# Nanobody swaps against a Stentor coeruleus Sm domain-containing protein

Target, an Sm domain-containing protein from Stentor coeruleus: MEELQGQLESLTISKDPEVQWLHQSVLGKNLKLILNDTREIIGKLQCVDHLANIVLLNASELFPSLTITRTLGNIIVPIKGVNKILLQA

Starting nanobody binder, numbered sequentially along the chain: QVQLVESGGGSVQAGGSLRLSCAASGKTSSIGSMGWFRQAPGKEREGVAALRTRSGSTYYADSVKGRFTVSLDNAKNTVYLQMNSLKPEDTALYYCAADRAVLLSPLLVENYDYWGQGTQVTVSA

The two are predicted to dock like this:
């Protein structure tokens, strides 16, 4: 039960092994996300919310073949749209 | 920078068991996903079983669920595939694969960068 309001939602997210790893080992570190549509995003992991959305700070989209980047700022990416997660530490 | 070496293949009669091993060497701390794939003659390589190395989550093709178990020994940097209740249709060349990323579709062949040479499994009727 533990619902003390928002804590139920946090416990649900924290039980997911991938969310636990992100929270415990990756918070504050730079990630690269490769999305299902092949876009590449880098940013600093701020948090993973209760709906398994990945919140990145100071994110940029990479265009490796053109050697350019596009600034995105702070963004939210649903984990279901992600194909790969790379740790940039 | 990651090398993978499979072992444990061989011949067995239907209903038997085998355990495959895949020893990883090189920059193994960078590996986020590992998996087992197989290719029978005349068929495309297909995913069999996989795991994400940091979370321990496991994934299986429907054709092997309940019969095969994938596991990881972090101390030995070795992934295993325990194959029980083997059938002639399990006959194939079995490959170990690894990728640096945490893969959200870990049974897809195209998602893996590192591959072993393969070990043959032959199951006779």
């Amino acid at each position: 039960m533990e619902e003390l309001q928002g804590q139920l939602e946090s416990l649900t997210i924290s039980k997911d092994p991938e969310v636990q790893w992100l929270h415990q080992s990756v918070l504050g570190k730079n990630l690269k996300l490769i999305l299902n549509d092949t876009r590449e995003i880098i940013g600093k992991l701020q948090c993973v919310d209760h709906l398994a959305n990945i919140v990145l700070l100071n994110a940029s989209e990479l265009f490796p073949s053109l050697t350019i980047t596009r600034t995105l700022g702070n963004i939210i990416v649903p984990i279901k749209g992600v194909n790969k997660i790379l740790l940039q530490a | 920078q990651v090398q993978l070496v499979e072992s444990g293949g061989g011949s067995v009669q239907a209903g038997g068991s085998l355990r495959l091993s895949c020893a990883a060497s090189g920059k193994t701390s960078s590996i986020g996903s590992m998996g087992w794939f197989r290719q029978a003659p005349g068929k495309e390589r297909e995913g069999v079983a996989a795991l994400r190395t940091r979370s321990g989550s496991t994934y299986y093709a429907d054709s092997v669920k309940g019969r095969f178990t994938v596991s990881l020994d972090n101390a030995k940097n070795t992934v295993y595939l325990q194959m029980n209740s083997l059938k002639p249709e399990d006959t194939a060349l079995y490959y170990c694969a690894a990728d640096r990323a945490v893969l959200l579709s870990p049974l897809l062949v195209e998602n893996y960068d590192y591959w072993g040479q393969g070990t043959q499994v032959t199951v006779s009727a």

All structures and binding outcomes here came from prediction, not experiment.

## Trial 1: Ala101 to Leu, Leu104 to Ile

With these two swaps in the binder's CDR3, computed binding fell sharply. Ala101 had rested against target Lys84 and Leu86, while Leu104 had covered target Val82 through Ile85 and made a backbone hydrogen bond with Asn83. The variant could not be placed reliably, leaving the cause unclear, and the starting design was kept.

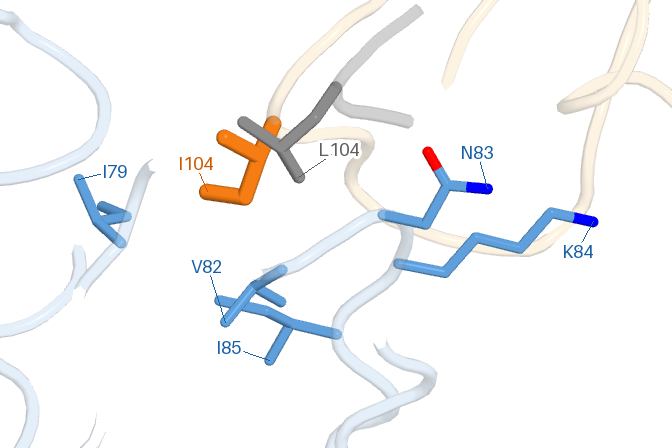
Leu104 to Ile near target Ile79 and Val82 through Ile85, with the old side chain gray, the new one orange and target residues blue. Throughout, dashed lines are the polar contacts of just the one model drawn; the discussion ignores those that don't recur across predictions.

## Trial 2: Arg52 to Pro, Leu104 to Val

This pair, in CDR2 and CDR3, left computed binding about level and was not adopted. Pro52 gave up arginine's salt bridge with target Glu18. The shorter Val104 kept the backbone bond but packed only against target Val82 and Asn83. New contacts may have compensated: binder Ser57 met target Pro17, and binder Asp99 formed a salt bridge with target Lys84.

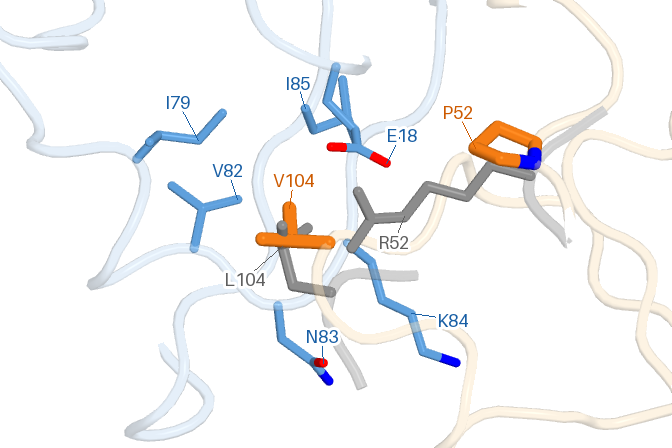
Leu104 to Val and Arg52 to Pro, with target Glu18, Ile79 and Val82 through Ile85.

## Trial 3: Leu104 to Tyr

Tyrosine alone at binder position 104 gave a weaker expected binder. No dependable pose emerged, but a rigid ring with a polar tip plausibly fitted poorly where leucine had lain along the target strand. Leucine stayed.

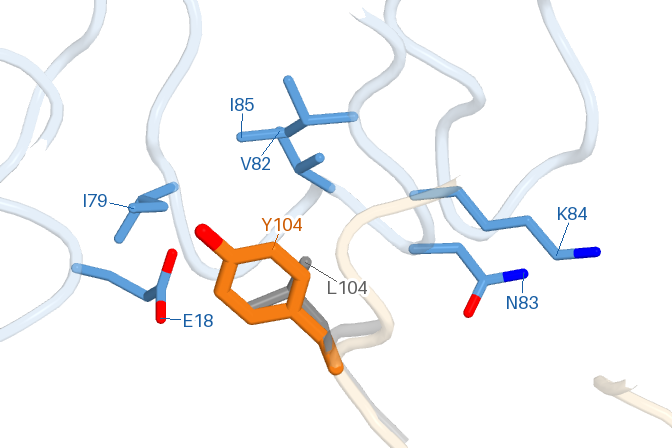
Leu104 to Tyr, with target Glu18, Ile79 and Val82 through Ile85.

## Trial 4: Ser57 to Ala

Computed binding was essentially unchanged by this CDR2 swap, which was not kept. Alanine traded serine's hydrogen bond to target Glu18 for packing against target Pro17, and binder Leu104 reached target Ile79. That hydrogen bond appeared dispensable.

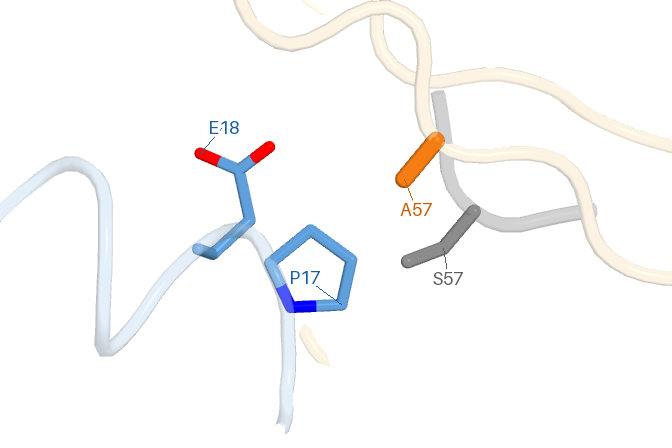
Ser57 to Ala beside target Pro17 and Glu18.

## Trial 5: Val102 to Leu, Leu104 to Phe

Enlarging both CDR3 residues lowered computed binding, so neither swap was retained. Both backbone bonds, to target Ile85 and Asn83, survived. Leu102 touched target Glu18 as well as Trp21, and Phe104 gained target Ile79 but lost Lys84. Together with trial 3, this suggested that position 104 disfavored aromatic rings, although Leu102 may have contributed.

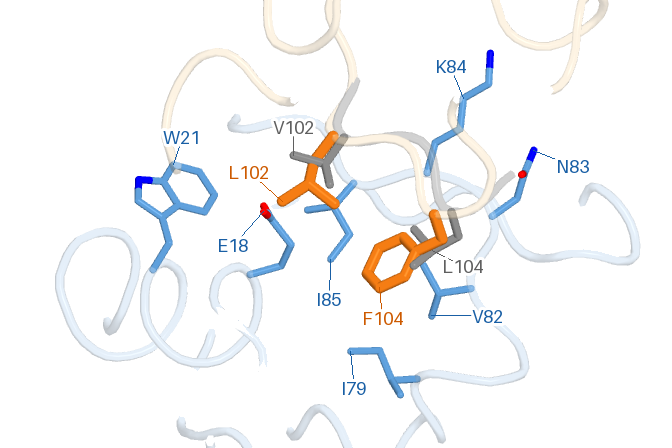
Leu104 to Phe and Val102 to Leu, with target Glu18, Trp21, Ile79 and Val82 through Ile85.

## Trial 6: Arg52 to Asn, Asp99 to Gln

The doubly swapped nanobody was expected to be a much weaker binder and was discarded. Arg52 had formed a salt bridge with target Glu18, and Asp99 had grazed target Lys84. Both charges were removed, but without a credible pose neither loss could be blamed individually.

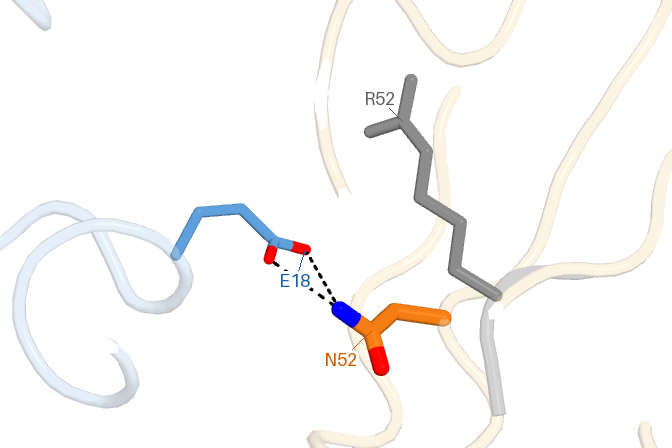
Arg52 to Asn beside target Glu18.

## Trial 7: Ser55 to Tyr, Val102 to Leu, Asn111 to His

Computed binding dropped steeply with these three swaps, and the starting design remained the best so far. The original residues had contacted target Pro17 and Glu18 (Ser55), Trp21 and Ile85 (Val102), and Lys84 (Asn111). Each replacement was larger, so crowding was possible, but the variant's placement was too uncertain to tell.

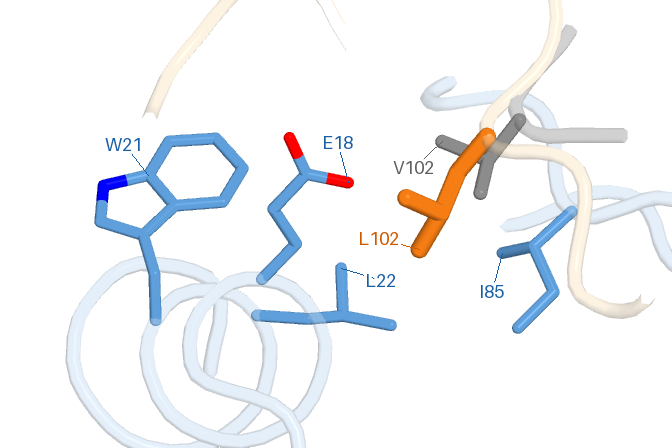
Val102 to Leu among target Glu18, Trp21, Leu22 and Ile85.

## Trial 8: Ser55 to Asn, Leu104 to Ser

These swaps produced a weaker expected binder and were dropped. Asn55 lost serine's hydrogen bond to target Glu18 and its packing on Pro17. The small, polar Ser104 touched only target Lys84 and lacked the backbone bond, while binder Leu103 and Asn111 stopped packing on that lysine. New salt bridges from binder Arg54 and Asp99 apparently could not offset these losses.

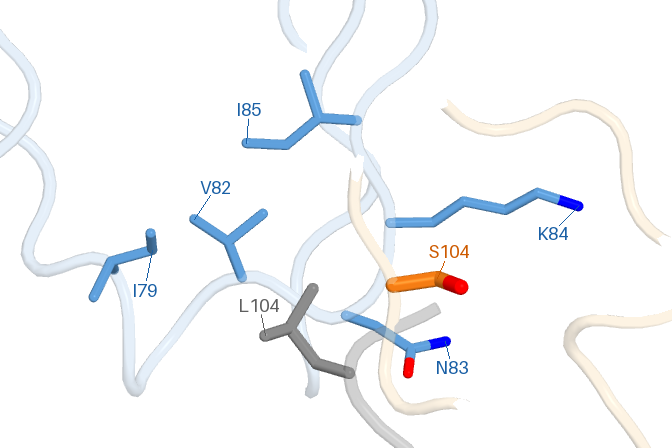
Leu104 to Ser, with target Ile79 and Val82 through Ile85.

## Trial 9: Arg54 to His

Computed binding went up with this single CDR2 swap, making the variant the best design so far. Histidine packed against target Trp21, as arginine had, and binder Leu104 gained contact with target Ile79. A compact ring may have suited the tryptophan better than a long, flexible, charged chain.

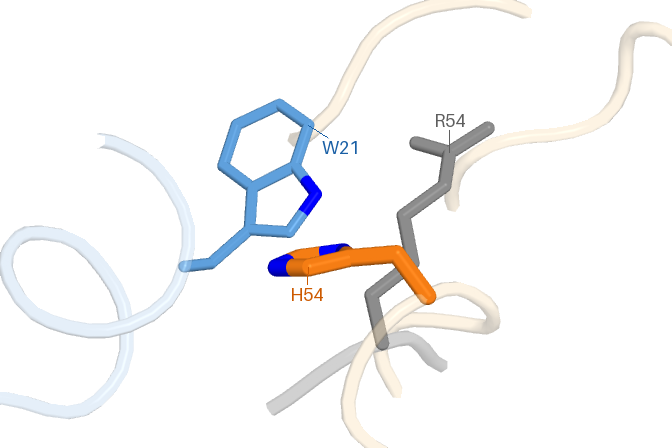
Arg54 to His against target Trp21.

## Trial 10: Ser57 to Arg, Asp99 to Arg, Ser105 to Asp

Adding these charged residues to the His54 design cut computed binding severely, and none was kept. The two serines had only brushed target Pro17 and Asn83, but Asp99 had formed a salt bridge with target Lys84 in that design. Arginine there could have repelled the lysine, though no trustworthy pose was available to check this.

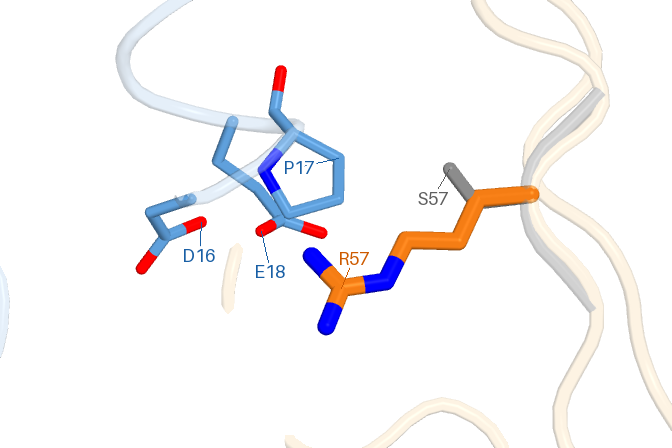
Ser57 to Arg near target Asp16, Pro17 and Glu18, with the variant laid onto the earlier design's pose.

## Trial 11: Ser57 to Asn, Asn111 to Glu

Computed binding went down, and the His54 design stood. Asn57 packed against target Pro17. Glu111 kept a hydrogen bond to target Asn83 and formed a salt bridge with Lys84, but lost asparagine's packing and backbone hydrogen bond to that lysine. The charge pair may have been worth less than the close fit it replaced.

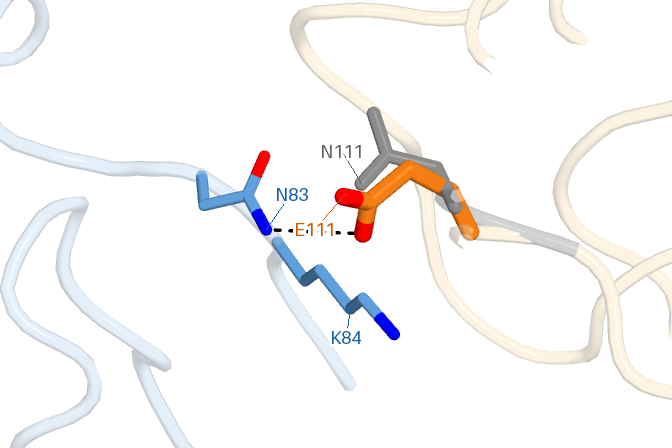
Asn111 to Glu beside target Asn83 and Lys84.

## Trial 12: Arg52 to Asn, Tyr59 to Pro

This CDR2 pair gave a far stronger expected binder, which became the best design so far. Asn52 replaced the salt bridge to target Glu18 with a hydrogen bond, while Pro59 lost tyrosine's bond to that glutamate. Binder Ser55 regained its hydrogen bond to Glu18, and both Ser55 and Ser57 packed against target Pro17.

The smaller residues may have let the loop settle against the target helix, though neither swap was tested alone. Asn52's presence here suggested that trial 6 had suffered from Gln99 or from its different background.

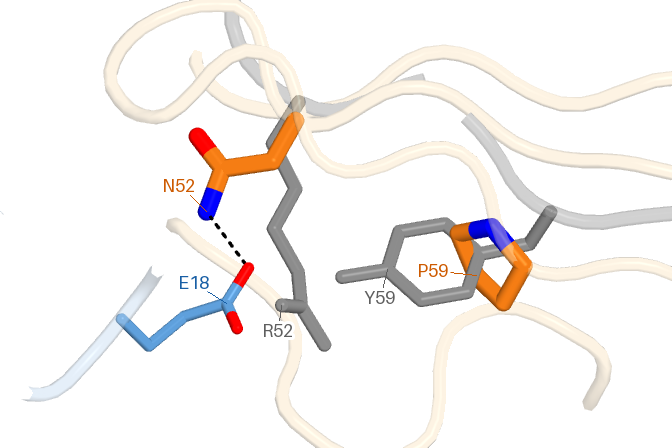
Arg52 to Asn and Tyr59 to Pro, with target Glu18.

## Trial 13: Asn52 to His, Ser57 to Ala, Asp99 to Asn

The triple swap sent computed binding far down and was rejected. His52 packed against target Glu18 without hydrogen bonding, binder Ser55 also lost its bond to Glu18, and binder Asn111 lost its backbone bond to target Lys84. Ala57 and Asn99 contacted the target much as their predecessors had. Since Ala57 had been tolerated earlier, the lost hydrogen bonds seemed the likelier cause.

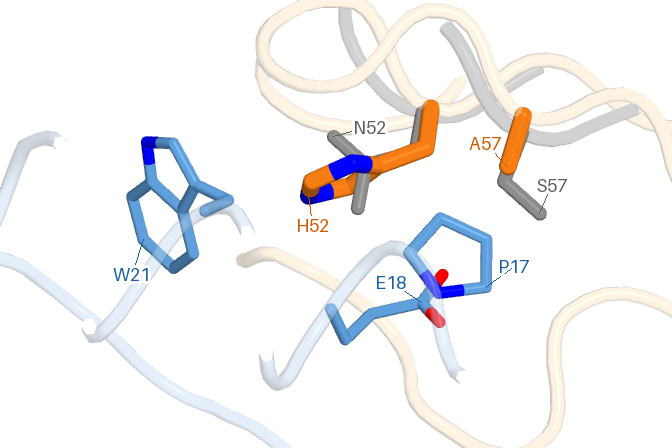
Ser57 to Ala and Asn52 to His, with target Pro17, Glu18 and Trp21.

## Trial 14: Gly32 to Ala, Arg100 to Gly, Ala101 to Gly

Computed binding held roughly steady, and the trial 12 design was retained. Binder position 32, in CDR1, made no lasting contact, and position 100 only skimmed target Leu86 before and after. Gly101 loosened the packing on target Lys84 and Leu86, and binder Asn111 lost its hold on Lys84, at little apparent cost.

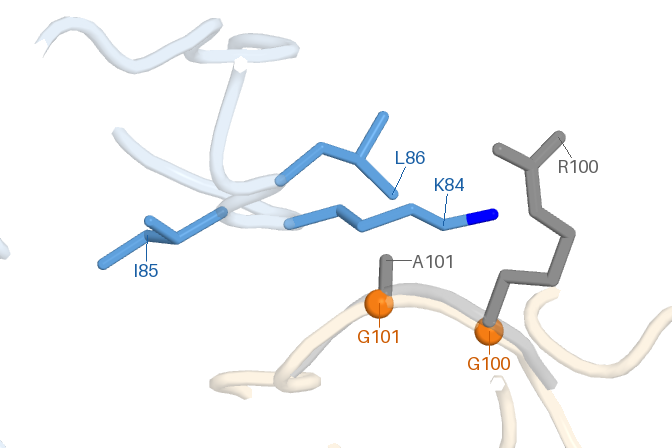
Ala101 to Gly and Arg100 to Gly, with target Lys84, Ile85 and Leu86.

## Trial 15: Gly32 to Ala, Ala101 to Gly

These two swaps made no appreciable difference to computed binding and were not carried forward. Gly101 only brushed target Ile85 and Leu86, and binder Asn111 stopped packing on target Lys84. Comparison with trial 14 suggested that the Arg100 side chain mattered little.

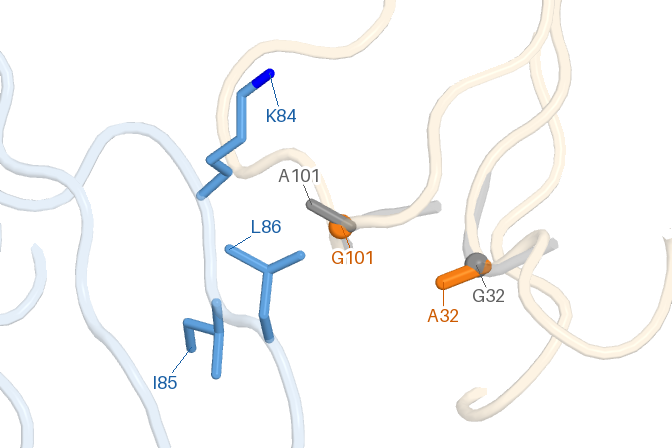
Ala101 to Gly and Gly32 to Ala, with target Lys84, Ile85 and Leu86.

## Trial 16: Ser55 to Gly, Ala101 to Ser

The resulting nanobody was expected to be a weaker binder and was set aside. Gly55 lost serine's contacts with target Pro17 and Glu18, although binder Ser57 picked up a hydrogen bond to Glu18. Ser101 kept contact with target Lys84 but not Leu86. Because position 101 had tolerated glycine, losing Ser55 was the more probable cause.

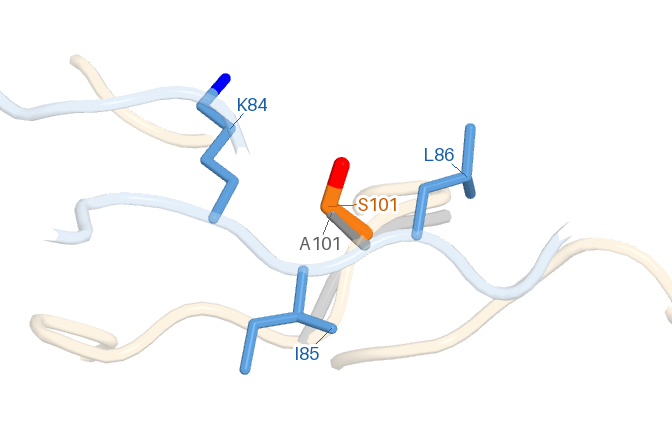
Ala101 to Ser, with target Lys84, Ile85 and Leu86.

## Trial 17: His54 to Trp, Val102 to Ile

A large fall in computed binding followed, so His54 and Val102 stayed. Both replacements still packed against target Trp21, Trp54 also reached target Leu87, and Ile102 kept the backbone bond with target Ile85. Binder Ser55 and Ser57 gained contacts too. The contacts did not explain the loss, though extra bulk around Trp21 may have strained the fit.

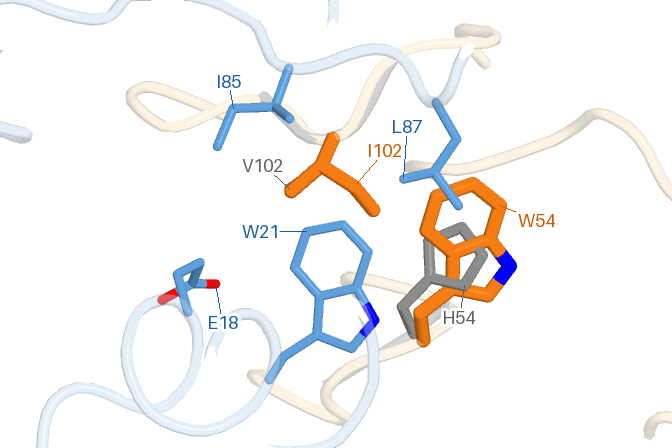
Val102 to Ile and His54 to Trp, with target Glu18, Trp21, Ile85 and Leu87.

## Trial 18: Gly32 to Ala, Arg100 to Gly, Ser105 to Tyr

Computed binding rose, and all three swaps entered the best design so far. Where Ser105 had grazed target Asn83, tyrosine packed against it and hydrogen bonded to the backbone of target Lys80. Binder Pro59 also met target Ile13, and binder Leu104 gained packing and a backbone hydrogen bond with target Lys15. Neither Ala32 nor Gly100 made steady contact, so tyrosine's reach was the likeliest source of the gain, although it was not isolated.

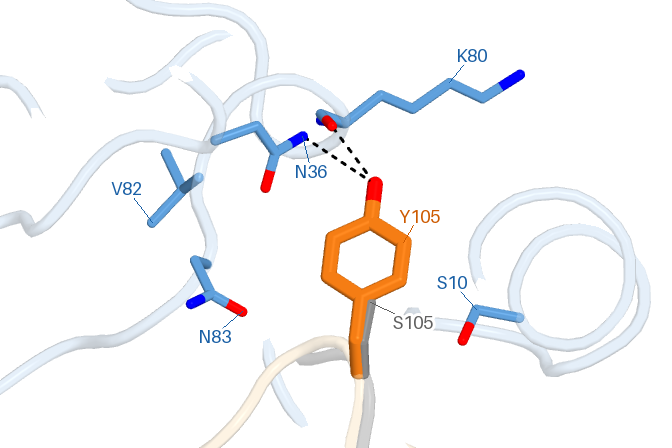
Ser105 to Tyr near target Ser10, Asn36, Lys80, Val82 and Asn83, with the old binder laid onto the new pose.

## Trial 19: Ser55 to Ala, Ser57 to Gln, Leu103 to Ile

This variant was expected to be a far weaker binder and was not adopted. Ala55 packed against target Pro17 and Trp21 but had no hydroxyl to bond with Glu18. Gln57 and Ile103 kept their packing on target Pro17 and Lys84, respectively, while the binder's Pro59 and Leu104 lost their contacts with target Ile13 and Lys15. The missing hydroxyl was a plausible, unproven cause.

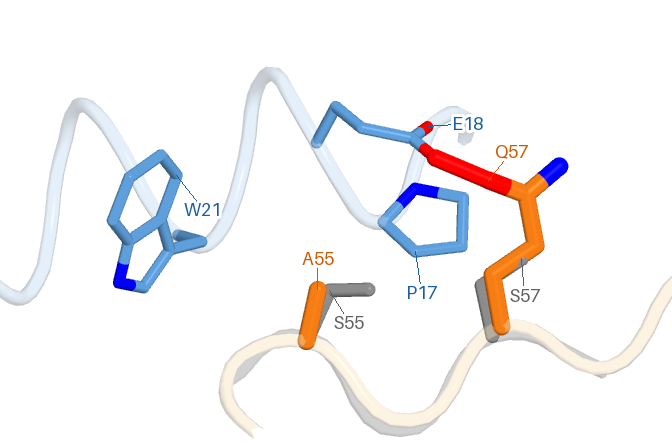
Ser55 to Ala and Ser57 to Gln, with target Pro17, Glu18 and Trp21.

## Final design and the target's preferences

The trial 18 design was the best overall and was expected to be a far stronger binder than the start, with a confidently modelled interface. It carried Ala32, Asn52, His54, Pro59, Gly100 and Tyr105.

Final nanobody: QVQLVESGGGSVQAGGSLRLSCAASGKTSSIASMGWFRQAPGKEREGVAALNTHSGSTPYADSVKGRFTVSLDNAKNTVYLQMNSLKPEDTALYYCAADGAVLLYPLLVENYDYWGQGTQVTVSA

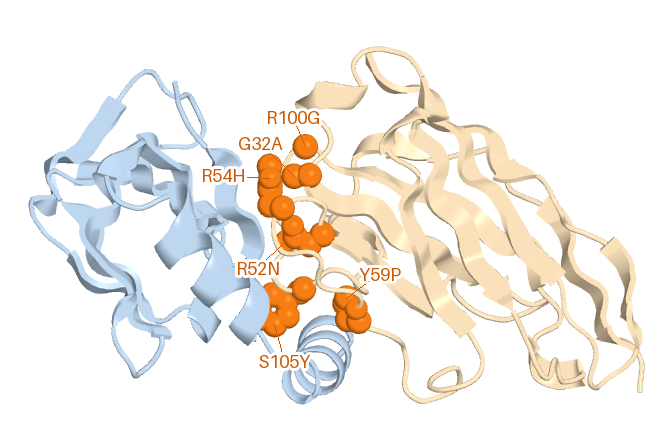
The whole final complex, with the target pale blue, the binder pale orange and side chains that differ from the start as orange spheres.

Along the target strand from Asn83 to Leu86, the predictions favored backbone pairing through binder Val102 and Leu104, with a medium aliphatic side chain at 104 and a small residue at 101. Binder Asp99, Leu103 and Asn111 surrounded target Lys84, and Tyr105 extended the interface to target Lys80.

At the target helix, they favored short, neutral hydrogen bond donors, binder Asn52 and Ser55, facing Glu18, and the compact His54 ring against Trp21. Binder Pro59 and Leu107 added nonpolar contact with target Ile13.

Computed binding fell in every variant that replaced binder Ser55, Asp99 or Asn111, enlarged Val102, or put an aromatic ring or serine at 104. Most of these swaps came in combination, so the individual warnings remained tentative, but overall the predictions favored a close fit over added bulk or extra salt bridges.